User: The target is a putative thioredoxin family protein from Leptospirillum ferrooxidans. Both the structures and the binding outcomes discussed here are predictions from modeled complexes of target and binder, not measurements.
Target sequence: MCVVPVKASTEGKLAPDISLHDMNGKIWTLSSLRGKWVLLNFWATWCGPCIKEMPDLEHFSQTPTAKRMVILAVSESLASHKKIVDFLGKYHITYTVLNDSFGEVADSYHVRGLPSSALISPDGHLVWFLEGAIPFSSPDFQKTYLPKAFFSGASR
Starting binder sequence: HVLRFAFRLERAAQILLRDTYGVKNPEDFKLSEEVMKDLVKMIDKVLKENLSEEEYKEQKAVFDNNLEEVKKQKTFEAVVDKLIEVGLAYDNR

Predicted structure:
Amino acid sequence: MCVVPVKASTEGKLAPDISLHDMNGKIWTLSSLRGKWVLLNFWATWCGPCIKEMPDLEHFSQTPTAKRMVILAVSESLASHKKIVDFLGKYHITYTVLNDSFGEVADSYHVRGLPSSALISPDGHLVWFLEGAIPFSSPDFQKTYLPKAFFSGASR
Amino acid sequence: HVLRFAFRLERAAQILLRDTYGVKNPEDFKLSEEVMKDLVKMIDKVLKENLSEEEYKEQKAVFDNNLEEVKKQKTFEAVVDKLIEVGLAYDNR
């Protein structure tokens, strides 16, 4: 199979659980986020295309739309905690970053390349999984990537 | 752009460190000569498993021609950066 966005065969299924530390030591468990929309972003410090999209994701994270969801940027970097924190400081990143330095979450989501992103519904089901950069700052982002259920109040 | 080869290389390195060297924290990882030797073998395996025979021969030649520079790198991130620089990031378009 060519490396393409994950197809409908994975959509609607219960998303693999996550239990990872953020950069401040807080543990984030996906199954504890029921009732909330969750946007996962898989990235790494060596991933040029990931770095190019980081300003867009940071800007999006500050919007009213993003405040209605939980953004979790999952680092796949084989790097120390300090190196990841220093990297995030260099690029002025404020959204939540989780450390998957041995790739177990990436494996459970069948990530094949970076960047990749996933949207998870409040009932914990995978809505979509996509490879490649998402134009988070585009005017059309909401129309393309957020389903009607997001806007109907399911995320509240 | 999607970086598939570099990602697969990192996955292979993560497995090597965890399963062969028992590394539990990235802070404990050291890119010793022994680890580098195993990493070089693993890079070859990743190339062979993910490329056609013709593509493998081409990329293997690039890797071999740059091997001494790769061996000088002190971190895994620097190894990946060097591989991308010399053109081994096959899906980097």
The first variant has four replacements: F to I at position 7, R to A at 11, L to M at 17 and F to V at 76. What happens?

Model: In the starting binder, helix 1 supplies three of these residues. F7 packs against the target's E76 and V111 to L114, R11 forms a salt bridge with D107 and hydrogen-bonds to the backbone of F102, and L17 sits on L78. F76, in helix 4, also meets L78. By the model, the variant is far less likely to bind, so the start is kept. Its pose is too uncertain to read new contacts, and the four replacements can't be told apart.

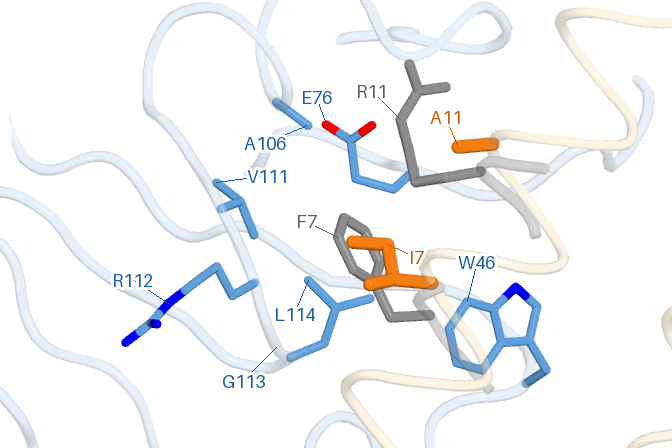
F to I at position 7 and R to A at position 11, with the old side chains gray, the new ones orange and target residues including E76, V111, R112, G113 and L114 blue. Only one of the repeated predictions is pictured each time, with dashes for its possible hydrogen bonds; a bond that most other predictions lack is treated as absent in the text.

User: What about F to Y at position 7, alone?

Model: F7 lies along the target's E76 and V111 to L114. Computed binding goes up by a large margin, and Y7 is carried forward as part of the best design so far. The new ring still covers V111 to L114 but no longer packs on E76. Tyrosine keeps the aromatic ring and adds a polar hydroxyl, which probably suits this mixed surface, though the contacts don't account for the size of the gain.

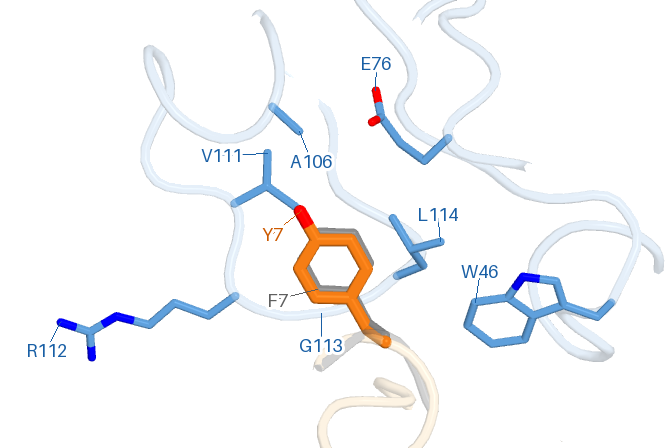
F to Y at position 7, beside target residues V111, R112, G113 and L114.

User: Next, four together: V to P at position 2, A to Y at 13, R to P at 18 and E to L at 77.

Model: V2, in the N-terminal loop, rests on the target's G113 and E131. In helix 1, A13 only grazes L78, while R18 pairs with E104 and hydrogen-bonds to the backbone of F102. E77, in helix 4, forms a salt bridge with K83. This variant is predicted to diminish binding severely, and the best design so far stays. No reliable pose emerges. Proline tends to disrupt helices, so P18 is a plausible culprit, but the set doesn't isolate it.

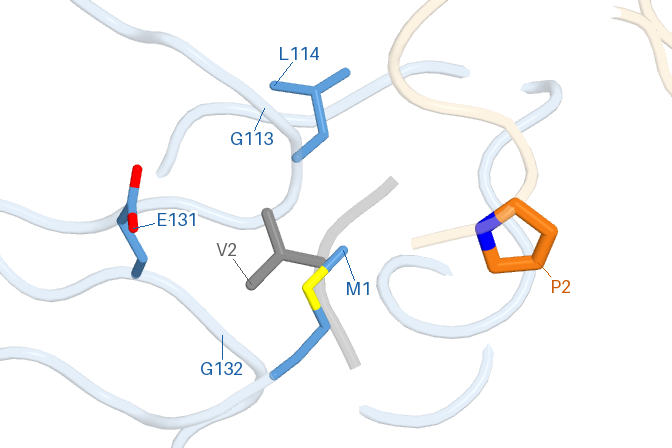
V to P at position 2, with the variant laid onto the earlier design's pose, near target residues G113, L114 and E131.

User: Now A to N at position 6 with L to V at position 88.

Model: A6 in helix 1 and L88 in helix 4 both pack on the target's W46. The variant is less likely to bind, by the model, and is not carried forward. N6 still touches W46, but V88 has no lasting contact with the target. The shorter side chain at 88 may give up useful nonpolar cover, though N6 could share the blame.

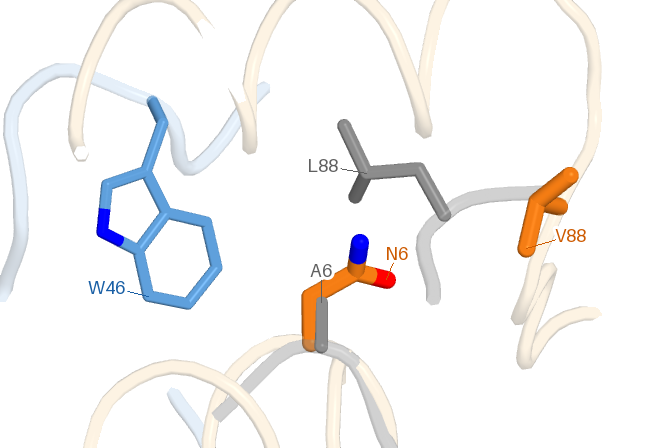
A to N at position 6 and L to V at position 88, around target W46.

User: And Q to H at position 14 with I to F at position 84?

Model: Q14, in helix 1, hydrogen-bonds to the backbone of the target's E76 and S101 and packs on L78 and F102. I84, in helix 4, packs on W46. Computed binding goes down sharply, so both original residues remain. H14 keeps its bond to the S101 backbone and gains one to F102, but loses the one to E76. F84 still meets W46. The lost E76 bond may matter, but the pair leaves that open.

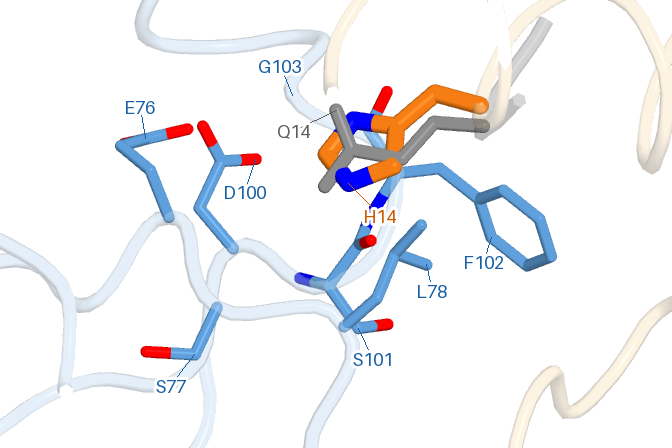
Q to H at position 14, near target residues E76, L78, S101 and F102.

User: Try H to Q at position 1 and Q to V at position 59.

Model: H1, at the start of the N-terminal loop, packs on the target's P49. Q59, in helix 3, has no steady contact with the target. This variant is predicted to boost binding greatly, and Q1 and V59 both join the best design so far. Q1 still packs on P49 and V59 still touches nothing on the target, while R18's salt bridge moves from E104 to D107. These contacts don't explain so large a gain, or say which replacement brings it.

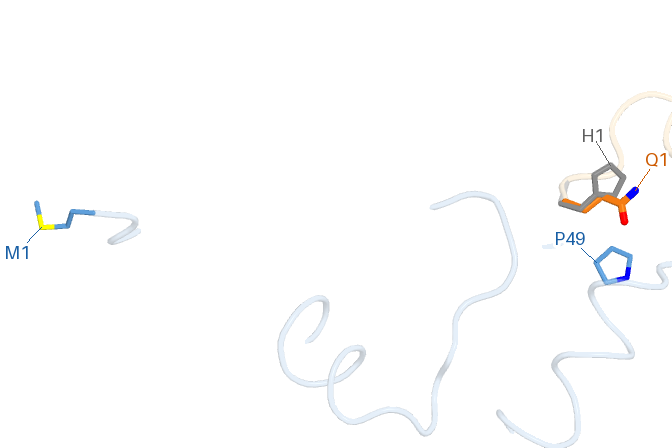
H to Q at position 1, near target residues M1 and P49.

User: What do R to M at position 11 and E to S at position 27 do?

Model: R11 forms a salt bridge with the target's D107 and hydrogen-bonds to the backbone of G103. E27, in the loop after helix 1, hydrogen-bonds to S80. Computed binding holds about level, so the best design so far is unchanged. M11 only brushes D107, and S27 has no steady contact. Apparently the model doesn't depend on either polar link, perhaps because both lie at a solvent-exposed edge.

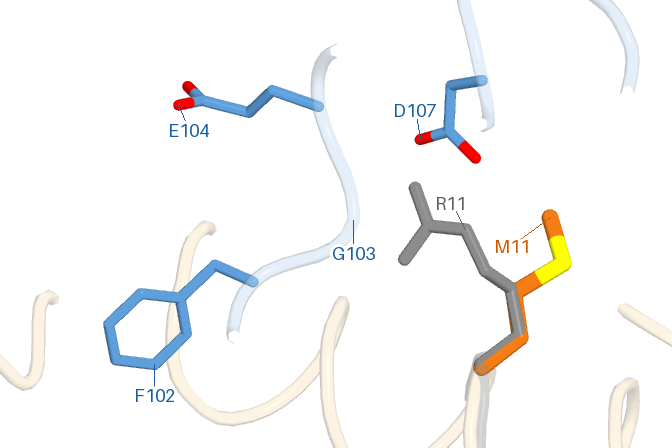
R to M at position 11, near target residues F102, G103, E104 and D107.

User: I to R at position 15?

Model: I15 is in helix 1 but makes no steady contact with the target. The model sees this variant as about as likely to bind as its parent, which is kept. R15 doesn't reach the target either, so a neutral result is unsurprising.

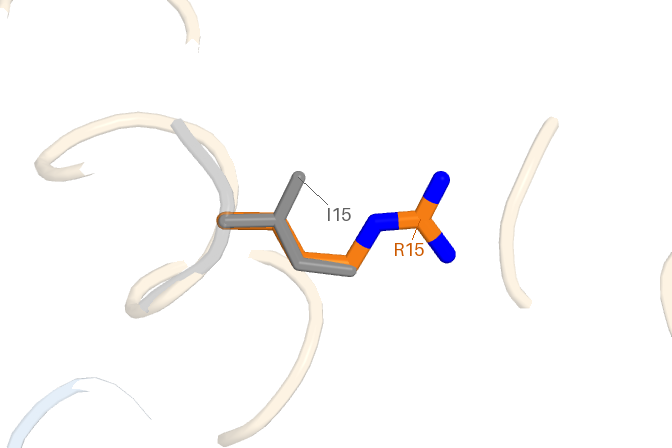
I to R at position 15, where no target residue is close enough to be drawn.

User: Then E to I at position 77, alone.

Model: E77 forms a salt bridge with the target's K83. Predicted binding barely moves, and E77 stays. I77 gives up that charge pairing for a glancing touch on L78. The salt bridge therefore seems to add little in the model.

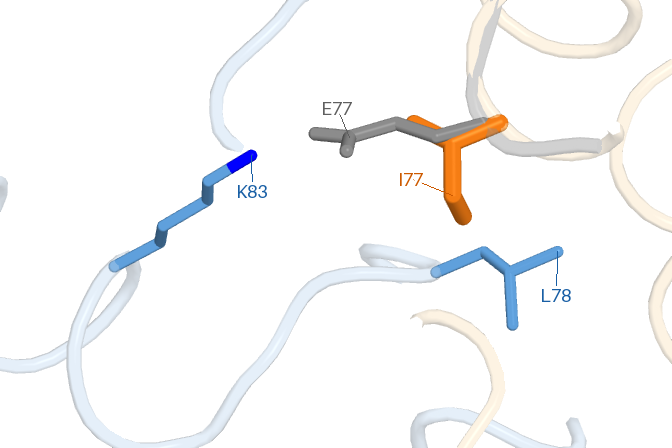
E to I at position 77, near target residues L78 and K83.

User: Four more at once: A to G at position 6, E to Q at 10, A to E at 13 and E to D at 27.

Model: A6 packs on the target's W46. E10 hydrogen-bonds to W46 and to the backbone of L78, and also packs on S77. A13 grazes L78, and E27 bonds with S80. The variant is predicted to diminish binding, so none of the four is adopted. G6 hardly reaches W46, whereas Q10 keeps its bonds and adds one to the backbone of E76. Losing alanine's methyl group may hurt, but the other three replacements cloud the picture.

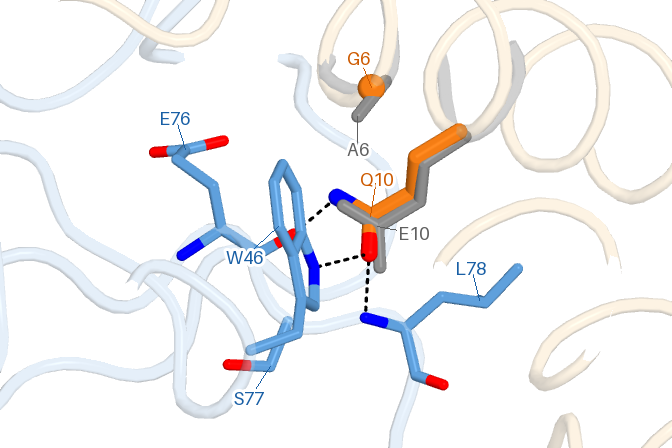
A to G at position 6 and E to Q at position 10, near target residues W46, E76, S77 and L78.

User: How about V to A at position 2, R to K at 8, L to K at 17 and V to A at 23?

Model: V2 packs on the target's G113 and E131. R8, in helix 1, sits close to R112, which has the same charge. L17 packs on L78 and F102, and V23, in the following loop, just touches F102. By the model, this variant is much less likely to bind, and the best design so far stands. A2 keeps its contacts, K8 bonds to the backbone of R112, K17 only skims L78 and A23 loses touch. Placing a charged lysine where leucine met nonpolar surface is a likely cost, though not an isolated one.

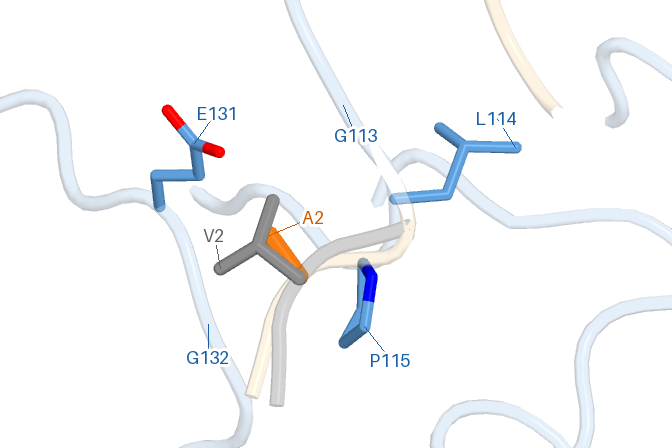
V to A at position 2, near target residues G113, L114 and E131.

User: A to E at position 6, by itself?

Model: A6 packs on the target's W46. Computed binding falls steeply, so alanine stays. E6 still packs on W46, but L88 loses its contact there and R11 loses its bond to the G103 backbone. A bulkier, charged side chain probably fits poorly against this tryptophan.

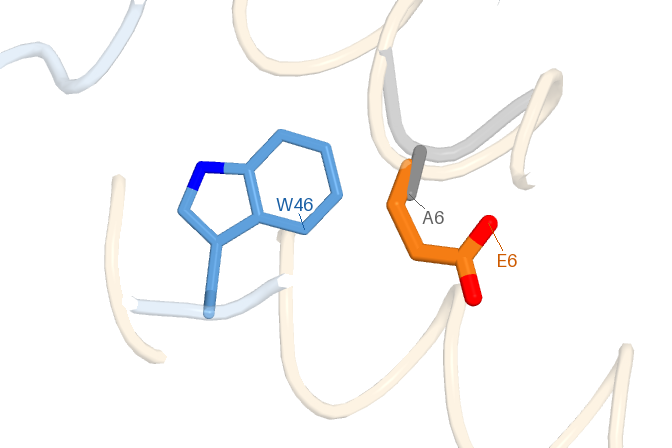
A to E at position 6, against target W46.

User: And L to Y at position 88?

Model: L88 packs on the target's W46. The prediction is essentially unchanged, and L88 is retained. Y88 packs on G48 instead. A large side chain with another place to rest may make up for the lost W46 contact.

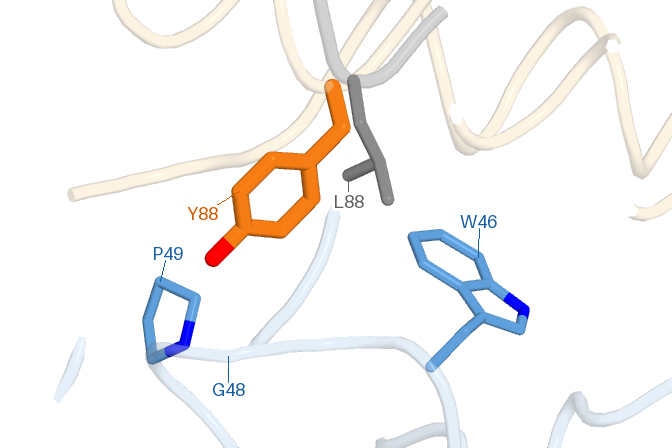
L to Y at position 88, near target residues W46, G48 and P49.

User: Now L to M at position 3, R to F at 8, I to R at 15 and K to R at 71.

Model: L3, in the N-terminal loop, packs on the target's W46, C47 and P49, and its backbone pairs with that of L114. R8 sits near the like-charged R112. I15 and K71, the latter in helix 3, have no steady contact with the target. The variant is more likely to bind, by the model, and all four replacements are carried forward. M3 keeps every contact of L3, and F8 now packs on R112. R4 also gains a bond to the R112 backbone. Removing a positive charge beside R112 is a reasonable explanation, though the four arrive together.

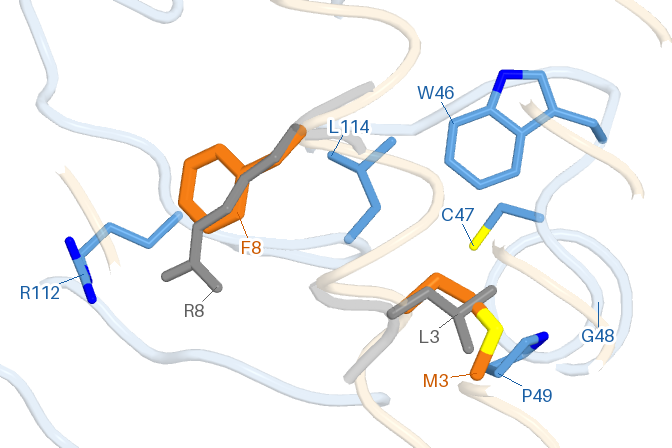
L to M at position 3 and R to F at position 8, near target residues W46, C47, P49, R112 and L114.

User: From there, F to Y at position 8 with P to E at position 26?

Model: F8 packs on the target's R112, and P26, in the loop after helix 1, packs on L78 and F102. Computed binding stays about where it was, so F8 and P26 remain. Y8 still covers R112, while E26 keeps L78 but leaves F102. Another uncharged aromatic at position 8 seems to serve equally well.

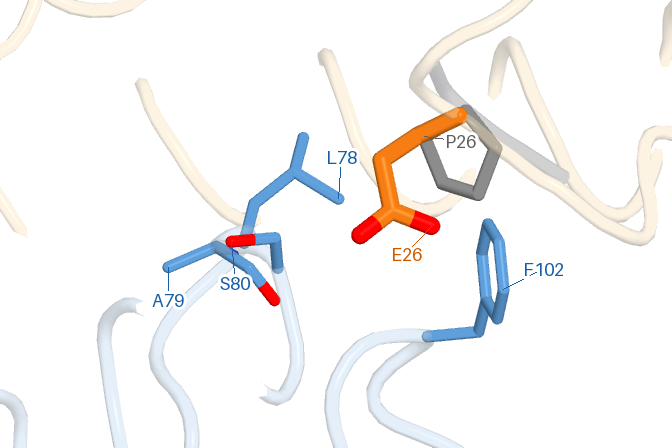
P to E at position 26, near target residues L78, A79, S80 and F102.

User: Four tryptophans: Q to W at position 1, M to W at 3, A to W at 13 and E to W at 77.

Model: Q1 lightly touches the target's P49, L114 and P115. M3 packs on W46, C47 and P49, A13 grazes L78, and E77 pairs with K83. The variant is predicted to weaken binding greatly, and it is set aside. W3 shifts from W46 toward G48, W13 and W77 pack on L78, and both L17's contact with L78 and R4's salt bridge with E131 disappear. So much added bulk probably disturbs neighboring contacts, but no single tryptophan can be blamed.

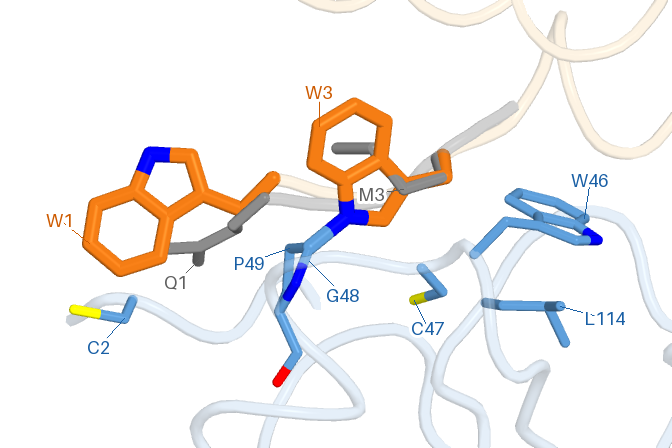
Q to W at position 1 and M to W at position 3, near target residues C2, W46, C47, G48, P49 and L114.

User: R to K at position 11?

Model: R11 packs on the target's G103 and forms a salt bridge with D107. The model finds no real difference in binding, so R11 stays. K11 keeps the salt bridge and bonds to the G103 backbone, as might be expected when one positive charge replaces another.

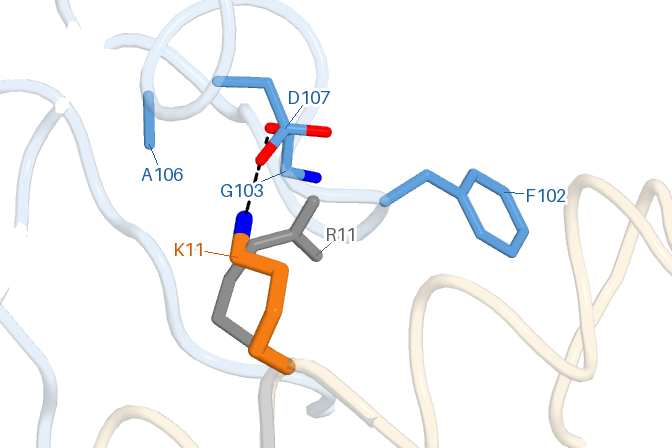
R to K at position 11, near target residues F102, G103, A106 and D107.

User: And E to S at position 77?

Model: E77 forms a salt bridge with the target's K83. Predicted binding is again about the same, and E77 is kept. S77 makes no steady contact, which suggests that the lost charge pairing counts for little.

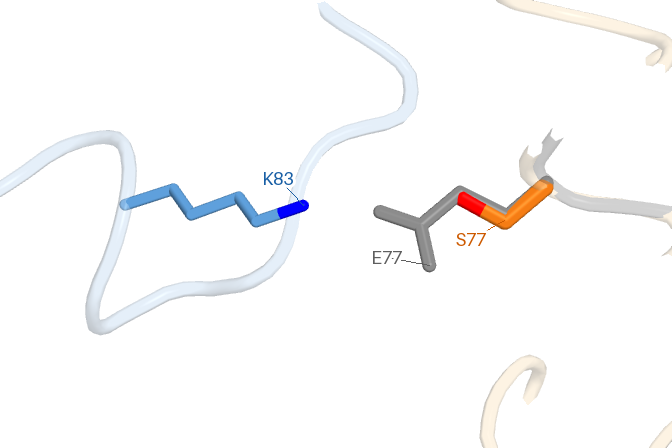
E to S at position 77, near target K83.

User: Which design finishes best?

Model: It is the one carrying Q1, M3, Y7, F8, R15, V59 and R71, and it is predicted to bind far better than the start.
Final binder sequence: QVMRFAYFLERAAQRLLRDTYGVKNPEDFKLSEEVMKDLVKMIDKVLKENLSEEEYKEVKAVFDNNLEEVRKQKTFEAVVDKLIEVGLAYDNR

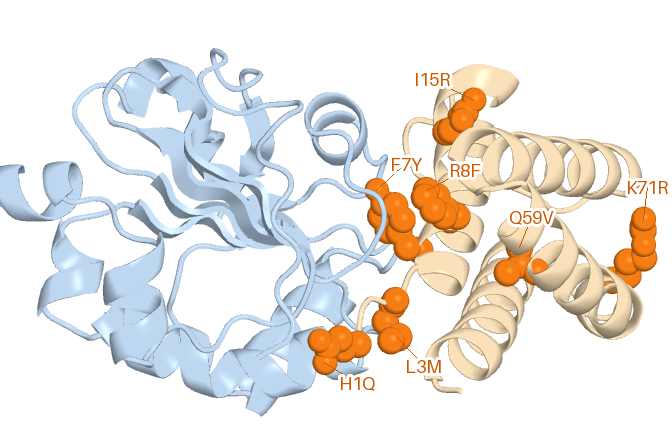
The whole final complex, with the target pale blue, the binder pale orange and the side chains that differ from the start shown as orange spheres.

User: So what does this target want from a binder?

Model: The predictions favor helix 1 as the core of the interface, backed by the N-terminal loop and helix 4. Position 7 has the clearest lesson: tyrosine is strongly favored over phenylalanine against the target's V111 to L114. Position 6 wants a small, nonpolar alanine beside W46. Glutamate alone does badly there, and asparagine and glycine both appear in weaker variants.

Next to R112, position 8 seems to suit an uncharged aromatic rather than a positive charge, although F8 arrives with other replacements. Position 3 can be leucine or methionine over W46, C47 and P49. At position 17, a nonpolar leucine facing L78 and F102 looks sensible, and at position 14 glutamine, which bonds to the backbone of E76 and S101. Both rest on variants with several replacements. Position 88 accepts leucine or tyrosine.

The salt bridges at positions 11 and 77 look optional: R11 can become lysine, or methionine alongside a change at 27, and E77 can become isoleucine or serine, with little predicted change. What to avoid is charge or extra bulk at position 6 and, more tentatively, proline within helix 1, lysine at position 17 and several tryptophans at once.